# Tuning a minibinder against Rothia shikimate kinase

The target is shikimate kinase from Rothia, an enzyme that phosphorylates shikimate on the route to aromatic amino acids. The site combines helices and loops, with hydrophobic patches bordered by charged side chains.

Target sequence: MQEGFLDRQRPIIMIGPMAAGKSYIGSHLARFYGYKFIDADTYFVEKFGPIPDFFREHGEAAFRRAETEVIREVLESPAFRNCIFSLGGGAPMTDSVAEMLRGETVIYVQVDAETVRPRIEGNKTRPLLQPNPVQRWKEIMNDRRSRYEELASYVLDARGNPGISQMTAEIQQFILSRKTRSSK

Starting minibinder, 70 residues: SRDEEFQEEFRRFQRELEEAGVDEAKAYAAAGRFLARIARRFPKEYRDFGIDLAAQAVRQHLKRARKRAQ

All structures and binding effects here are predictions from modelled interfaces, not measurements.

Binder helix 2 lies against target P52 and F55, while helix 3 and the following loop meet target M18, A19, R119 and I120. Helix 4 reaches target E60, R64 and R144. Every mutation is in the binder, and each mutant is made from, and compared with, the best design so far.

## Helices 2 and 4 around target F55 and E60

The predicted effect of R59F on binding is strongly unfavorable. Binder R59, on helix 4, forms a salt bridge with target E60, and the phenylalanine mutant has no reliably modelled binding mode. The likely problem is that an acidic group loses its positive partner and faces a nonpolar ring instead.

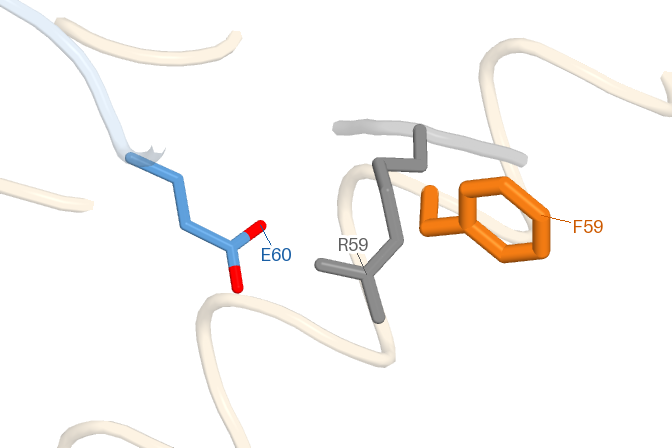
R59F beside target E60, with the old side chain in gray, the new one in orange and target residues in blue. Throughout, dashed lines are the polar contacts of just the one model drawn; the text follows the consensus of the predictions, so the two can differ.

With G32Y, predicted binding is greatly diminished. Binder G32, on helix 2, only grazes target P52, F55 and R56, and with tyrosine there the binder cannot be placed with confidence. A glycine with little contact can look like an empty space to fill, but here it probably lets the helix approach closely.

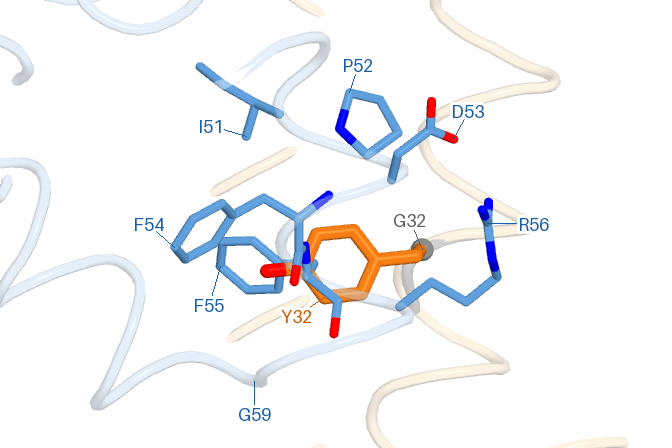
G32Y laid onto the earlier design's pose, near target I51 through R56 and G59.

In the modelling, Y28F appears to compromise binding. Binder Y28, also on helix 2, rests against target F55, G59 and E60, whereas the mutant's placement is uncertain. Only the hydroxyl is removed, which suggests that it has a polar role, perhaps with target E60.

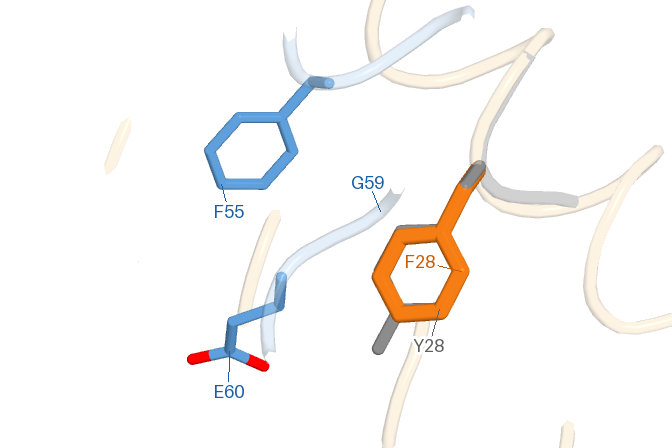
Y28F overlaid on the earlier design's pose, with target F55, G59 and E60.

D52P is predicted to have essentially no effect on binding. Binder D52, early in helix 4, touches target M18 and forms salt bridges with target R64 and R144. Proline keeps only the M18 contact. The salt bridges therefore seem replaceable, at least by a compact residue that is often tolerated near the start of a helix. The starting design remains the best so far.

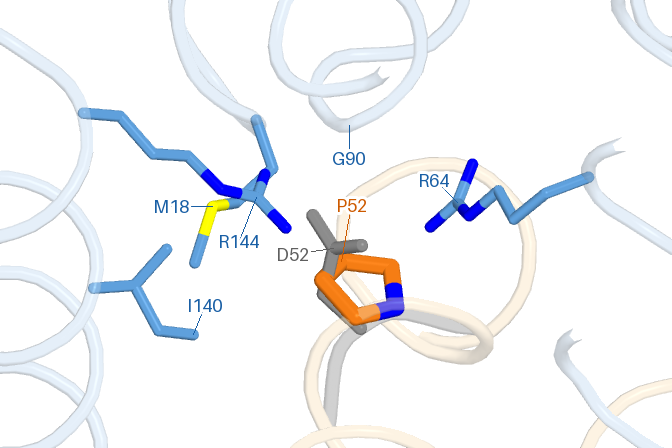
D52P among target M18, R64, G90, I140 and R144.

For A36D, the computed effect on binding is highly unfavorable. Binder A36, on helix 2, sits against target P52, and the aspartate mutant yields no convincing complex. A carboxylate is plausibly a poor neighbor for that nonpolar ring, especially with acidic target D53 next door.

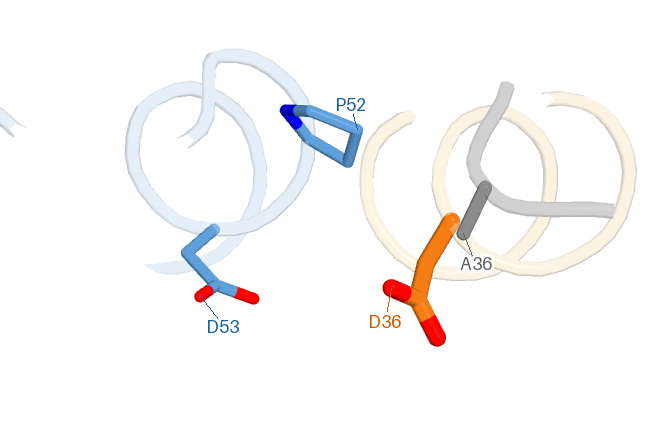
A36D beside target P52 and D53.

In the presence of I51W, modelled binding falls sharply. Binder I51, on helix 4, nestles against the target's own I51 and F55, but with tryptophan no dependable arrangement emerges. Both side chains are hydrophobic, so size or shape is the likelier problem.

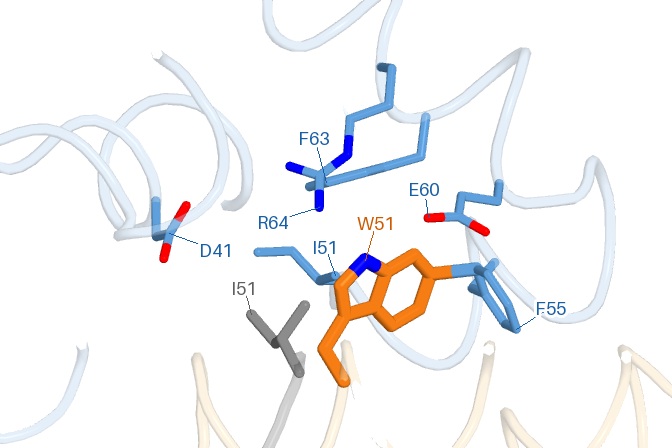
Binder I51W with target D41, I51, F55, E60, F63 and R64.

By the calculations, D52M appears to weaken binding. Methionine trades the target M18 contact and both salt bridges for packing against target I140 and R144. Elsewhere, binder Y46 gains contact with target I120 and a hydrogen bond to its backbone. Since proline also loses the salt bridges without a penalty, the longer side chain or the lost M18 contact may be what matters.

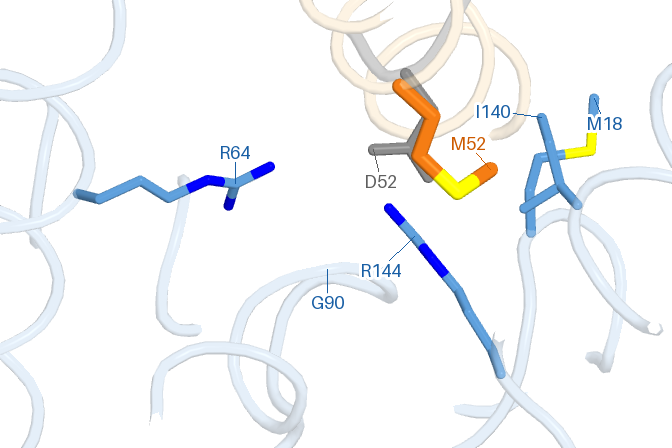
D52M among target M18, R64, G90, I140 and R144.

## Helices 1 to 3 and their target neighbors

D3E is expected to leave binding about the same. Binder D3, on helix 1, brushes target E121, R126 and P127. Glutamate reaches target K124, and binder F6 picks up target P127. These peripheral contacts seem to add little, and the mutation is not kept.

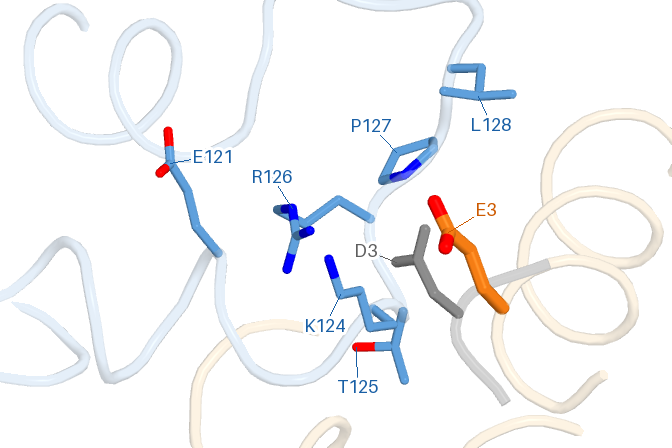
D3E near target E121 and K124 through L128.

The predicted effect of G32R on binding is severely unfavorable. Glycine's light contact with target P52, F55 and R56 gives way to a complex that cannot be modelled reliably. Repulsion from target R56 could contribute, but uncharged tyrosine also fares badly, so crowding is the simpler explanation.

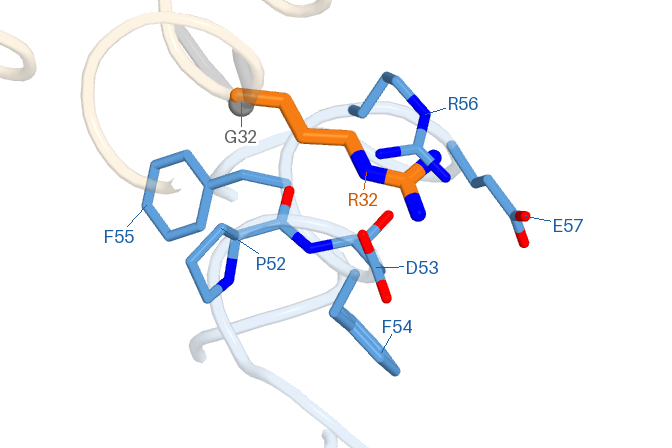
G32R superimposed on the earlier design's pose, with target P52 through E57.

With Y46N in place, computed binding appears unaffected. Binder Y46, on helix 3, skims target I51 and P52, and asparagine is just as loosely associated with target R119 and I120. Binder D48 also ends up near target D41, another negative charge. Position 46 seems to contribute little, and the tyrosine stays.

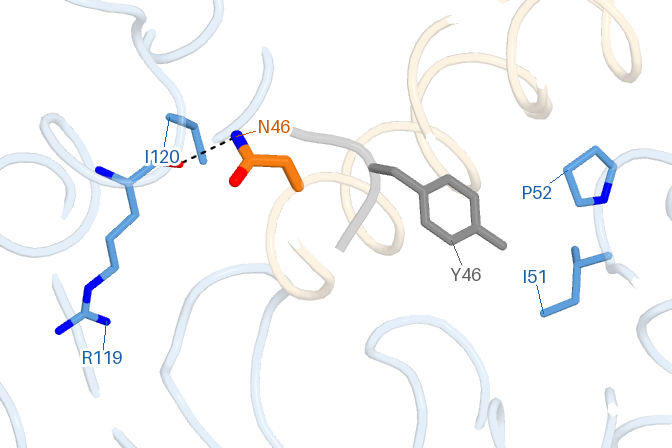
Y46N with target I51, P52, R119 and I120.

In the modelling, D48M appears to boost binding. Binder D48, on helix 3, engages target A19 through a hydrogen bond between the two backbones, while methionine packs against target A19, R119 and I120. A flexible nonpolar chain probably suits this patch better, since even arginine offers a hydrocarbon stem to lean on. This mutant becomes the best design so far.

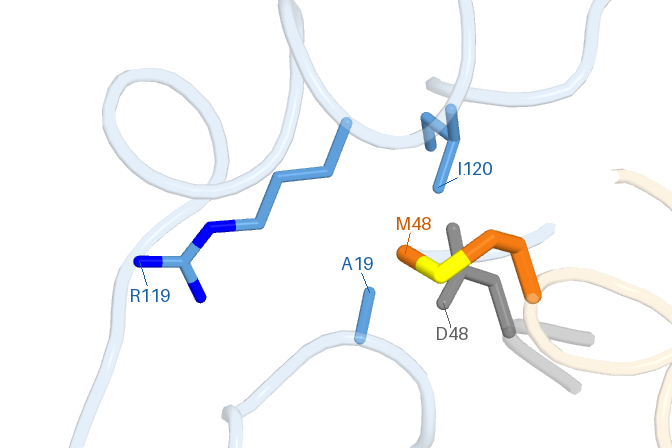
D48M beside target A19, R119 and I120.

M48Y is predicted to make no real difference to binding. Tyrosine covers the same target residues as methionine: A19, R119 and I120. The patch apparently accepts more than one shape of large side chain with nonpolar surface. M48 is carried forward.

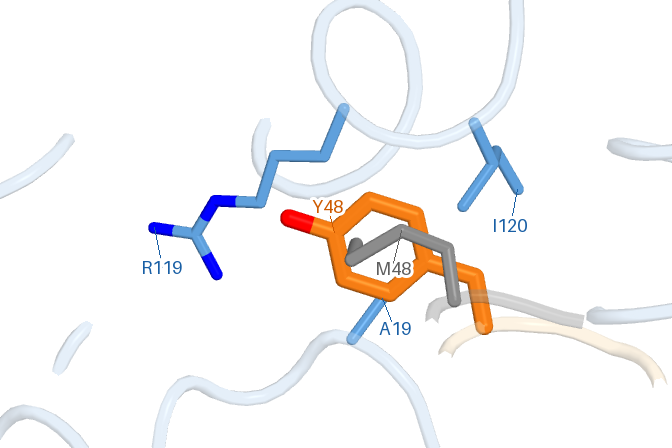
M48Y beside target A19, R119 and I120.

## From target P52 and E60 across to R136 and E139

For A55S, the computed effect on binding is favorable. Binder A55, on helix 4, lies against target F55, whereas serine hydrogen-bonds to target E60. Binder F10 also replaces L53 against target R136, and binder M48 gains a backbone hydrogen bond with target A19. Adding a donor beside a carboxylate with little extra bulk is a plausible reason, though the other shifts may help. The best design so far now carries D48M and A55S.

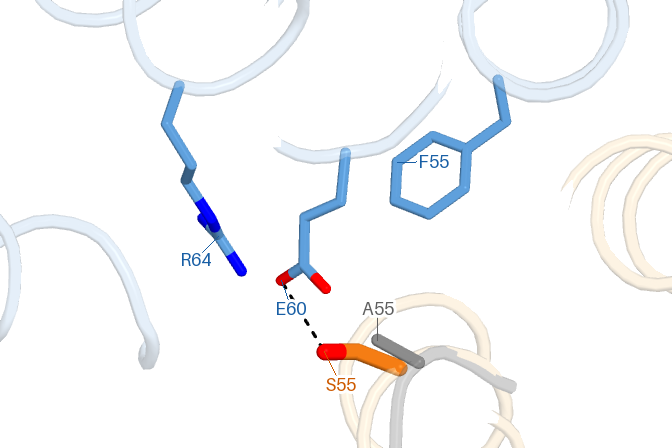
A55S with target F55, E60 and R64.

In the presence of A36S, predicted binding is diminished. Alanine now makes only glancing contact with target P52, and serine just brushes target P52, D53 and R56. Binder L53 takes over from F10 at target R136, and binder R59 comes near the similarly charged target R144. Together with A36D, this suggests that position 36 prefers a small nonpolar group, although the distant changes could share the blame.

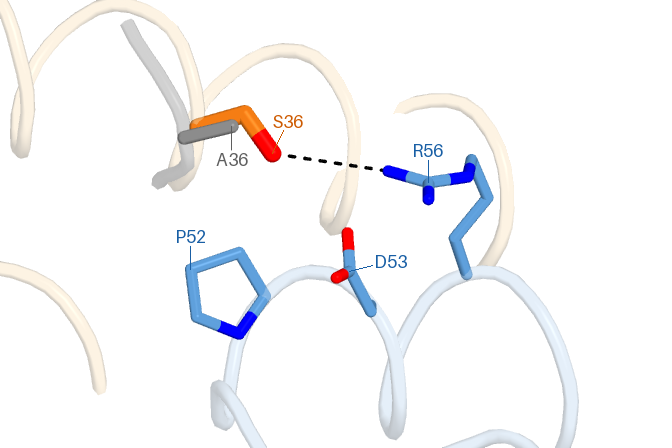
A36S near target P52, D53 and R56.

By the calculations, G32F appears to compromise binding severely. Glycine again sits lightly against target P52, F55 and R56, and the mutant has no trustworthy docked arrangement. As with tyrosine and arginine, there is probably no room for a large side chain.

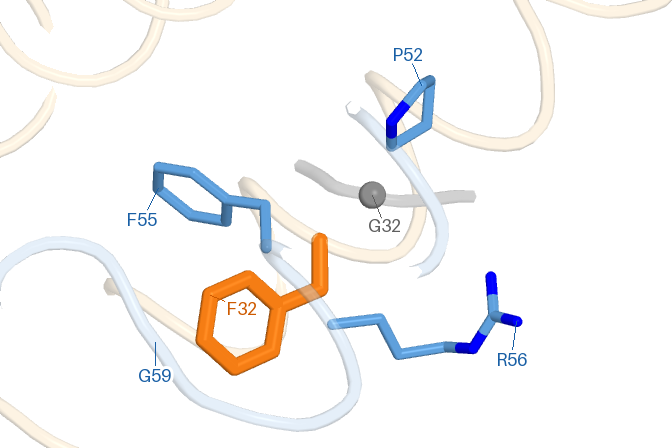
G32F with target P52, F55, R56 and G59.

E4H is predicted to impair binding. Binder E4, on helix 1, has marginal contact with target L129, and histidine has equally little with target R126. These local contacts do not explain the result. As with A36S, binder L53 replaces F10 against target R136, which may signal a less favorable seating. E4 stays.

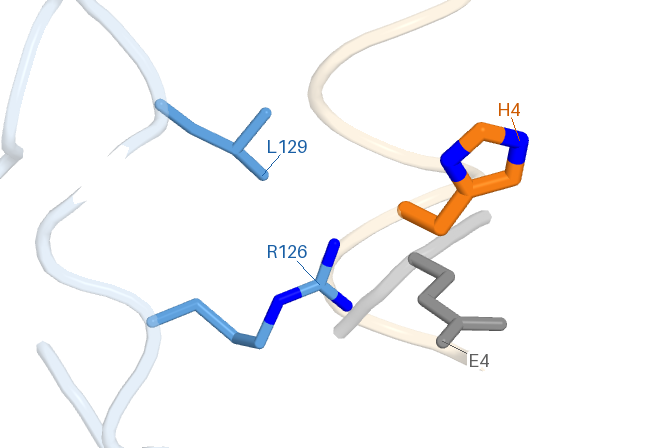
E4H near target R126 and L129.

The modelled effect of Q56H on binding is favorable. At this helix 4 position, glutamine and histidine both hydrogen-bond to target E139 and rest against target I140. Elsewhere, binder I51 loses contact with target F63. The contacts leave the gain unexplained, though a more rigid ring might make the same interactions with less loss of flexibility. The mutation is kept.

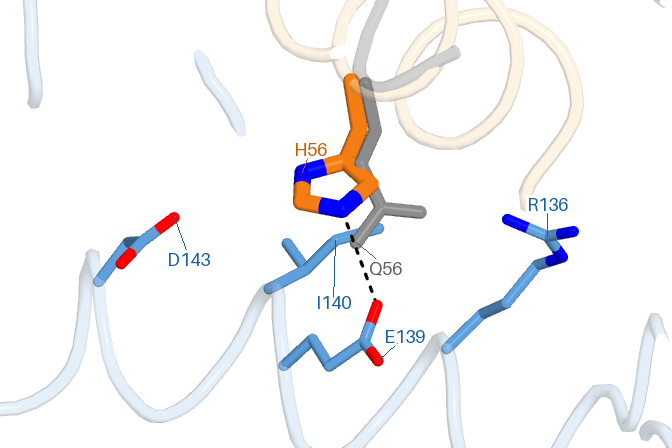
Q56H with target R136, E139, I140 and D143.

## What the target wants from a binder

The best design overall combines D48M, A55S and Q56H. It is predicted to bind far better than the starting design, and its interface is modelled with confidence.

Final sequence: SRDEEFQEEFRRFQRELEEAGVDEAKAYAAAGRFLARIARRFPKEYRMFGIDLASHAVRQHLKRARKRAQ

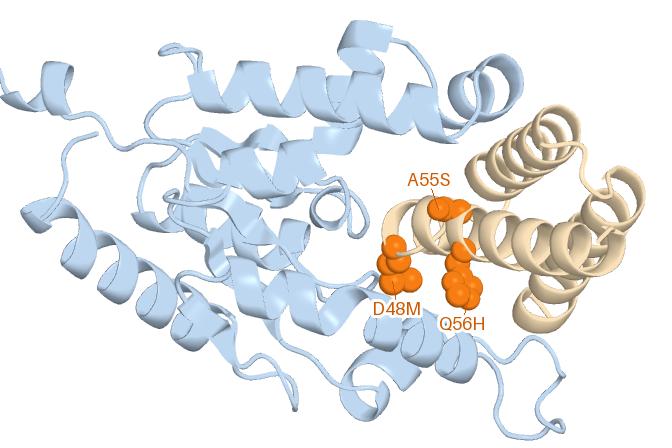
The final complex, with the target in pale blue, the binder in pale orange and the side chains changed by D48M, A55S and Q56H as orange spheres.

The predictions favor a close hydrophobic fit around target P52 and F55, supplied by binder Y28, L35 and I51. Keep the hydroxyl on Y28, which hydrogen-bonds to target E60 in the final model, along with glycine at 32 and alanine at 36. Avoid bulky residues at 32, aspartate or serine at 36, and tryptophan at 51.

Around target M18, A19, R119 and I120, the models favor nonpolar surface. Binder F49 supplies some, and methionine at 48 improves on aspartate, with tyrosine doing about as well as methionine.

Along helix 4, they favor polar partners for the target's acids: a small hydroxyl at 55 and a positive charge at 59 for target E60, and histidine at 56 for target E139. Avoid phenylalanine at 59 and methionine at 52, where aspartate or proline fares better. Binder positions 3 and 46 tolerate the mutations tried, but E4H shows that even a residue with little contact can matter to predicted binding.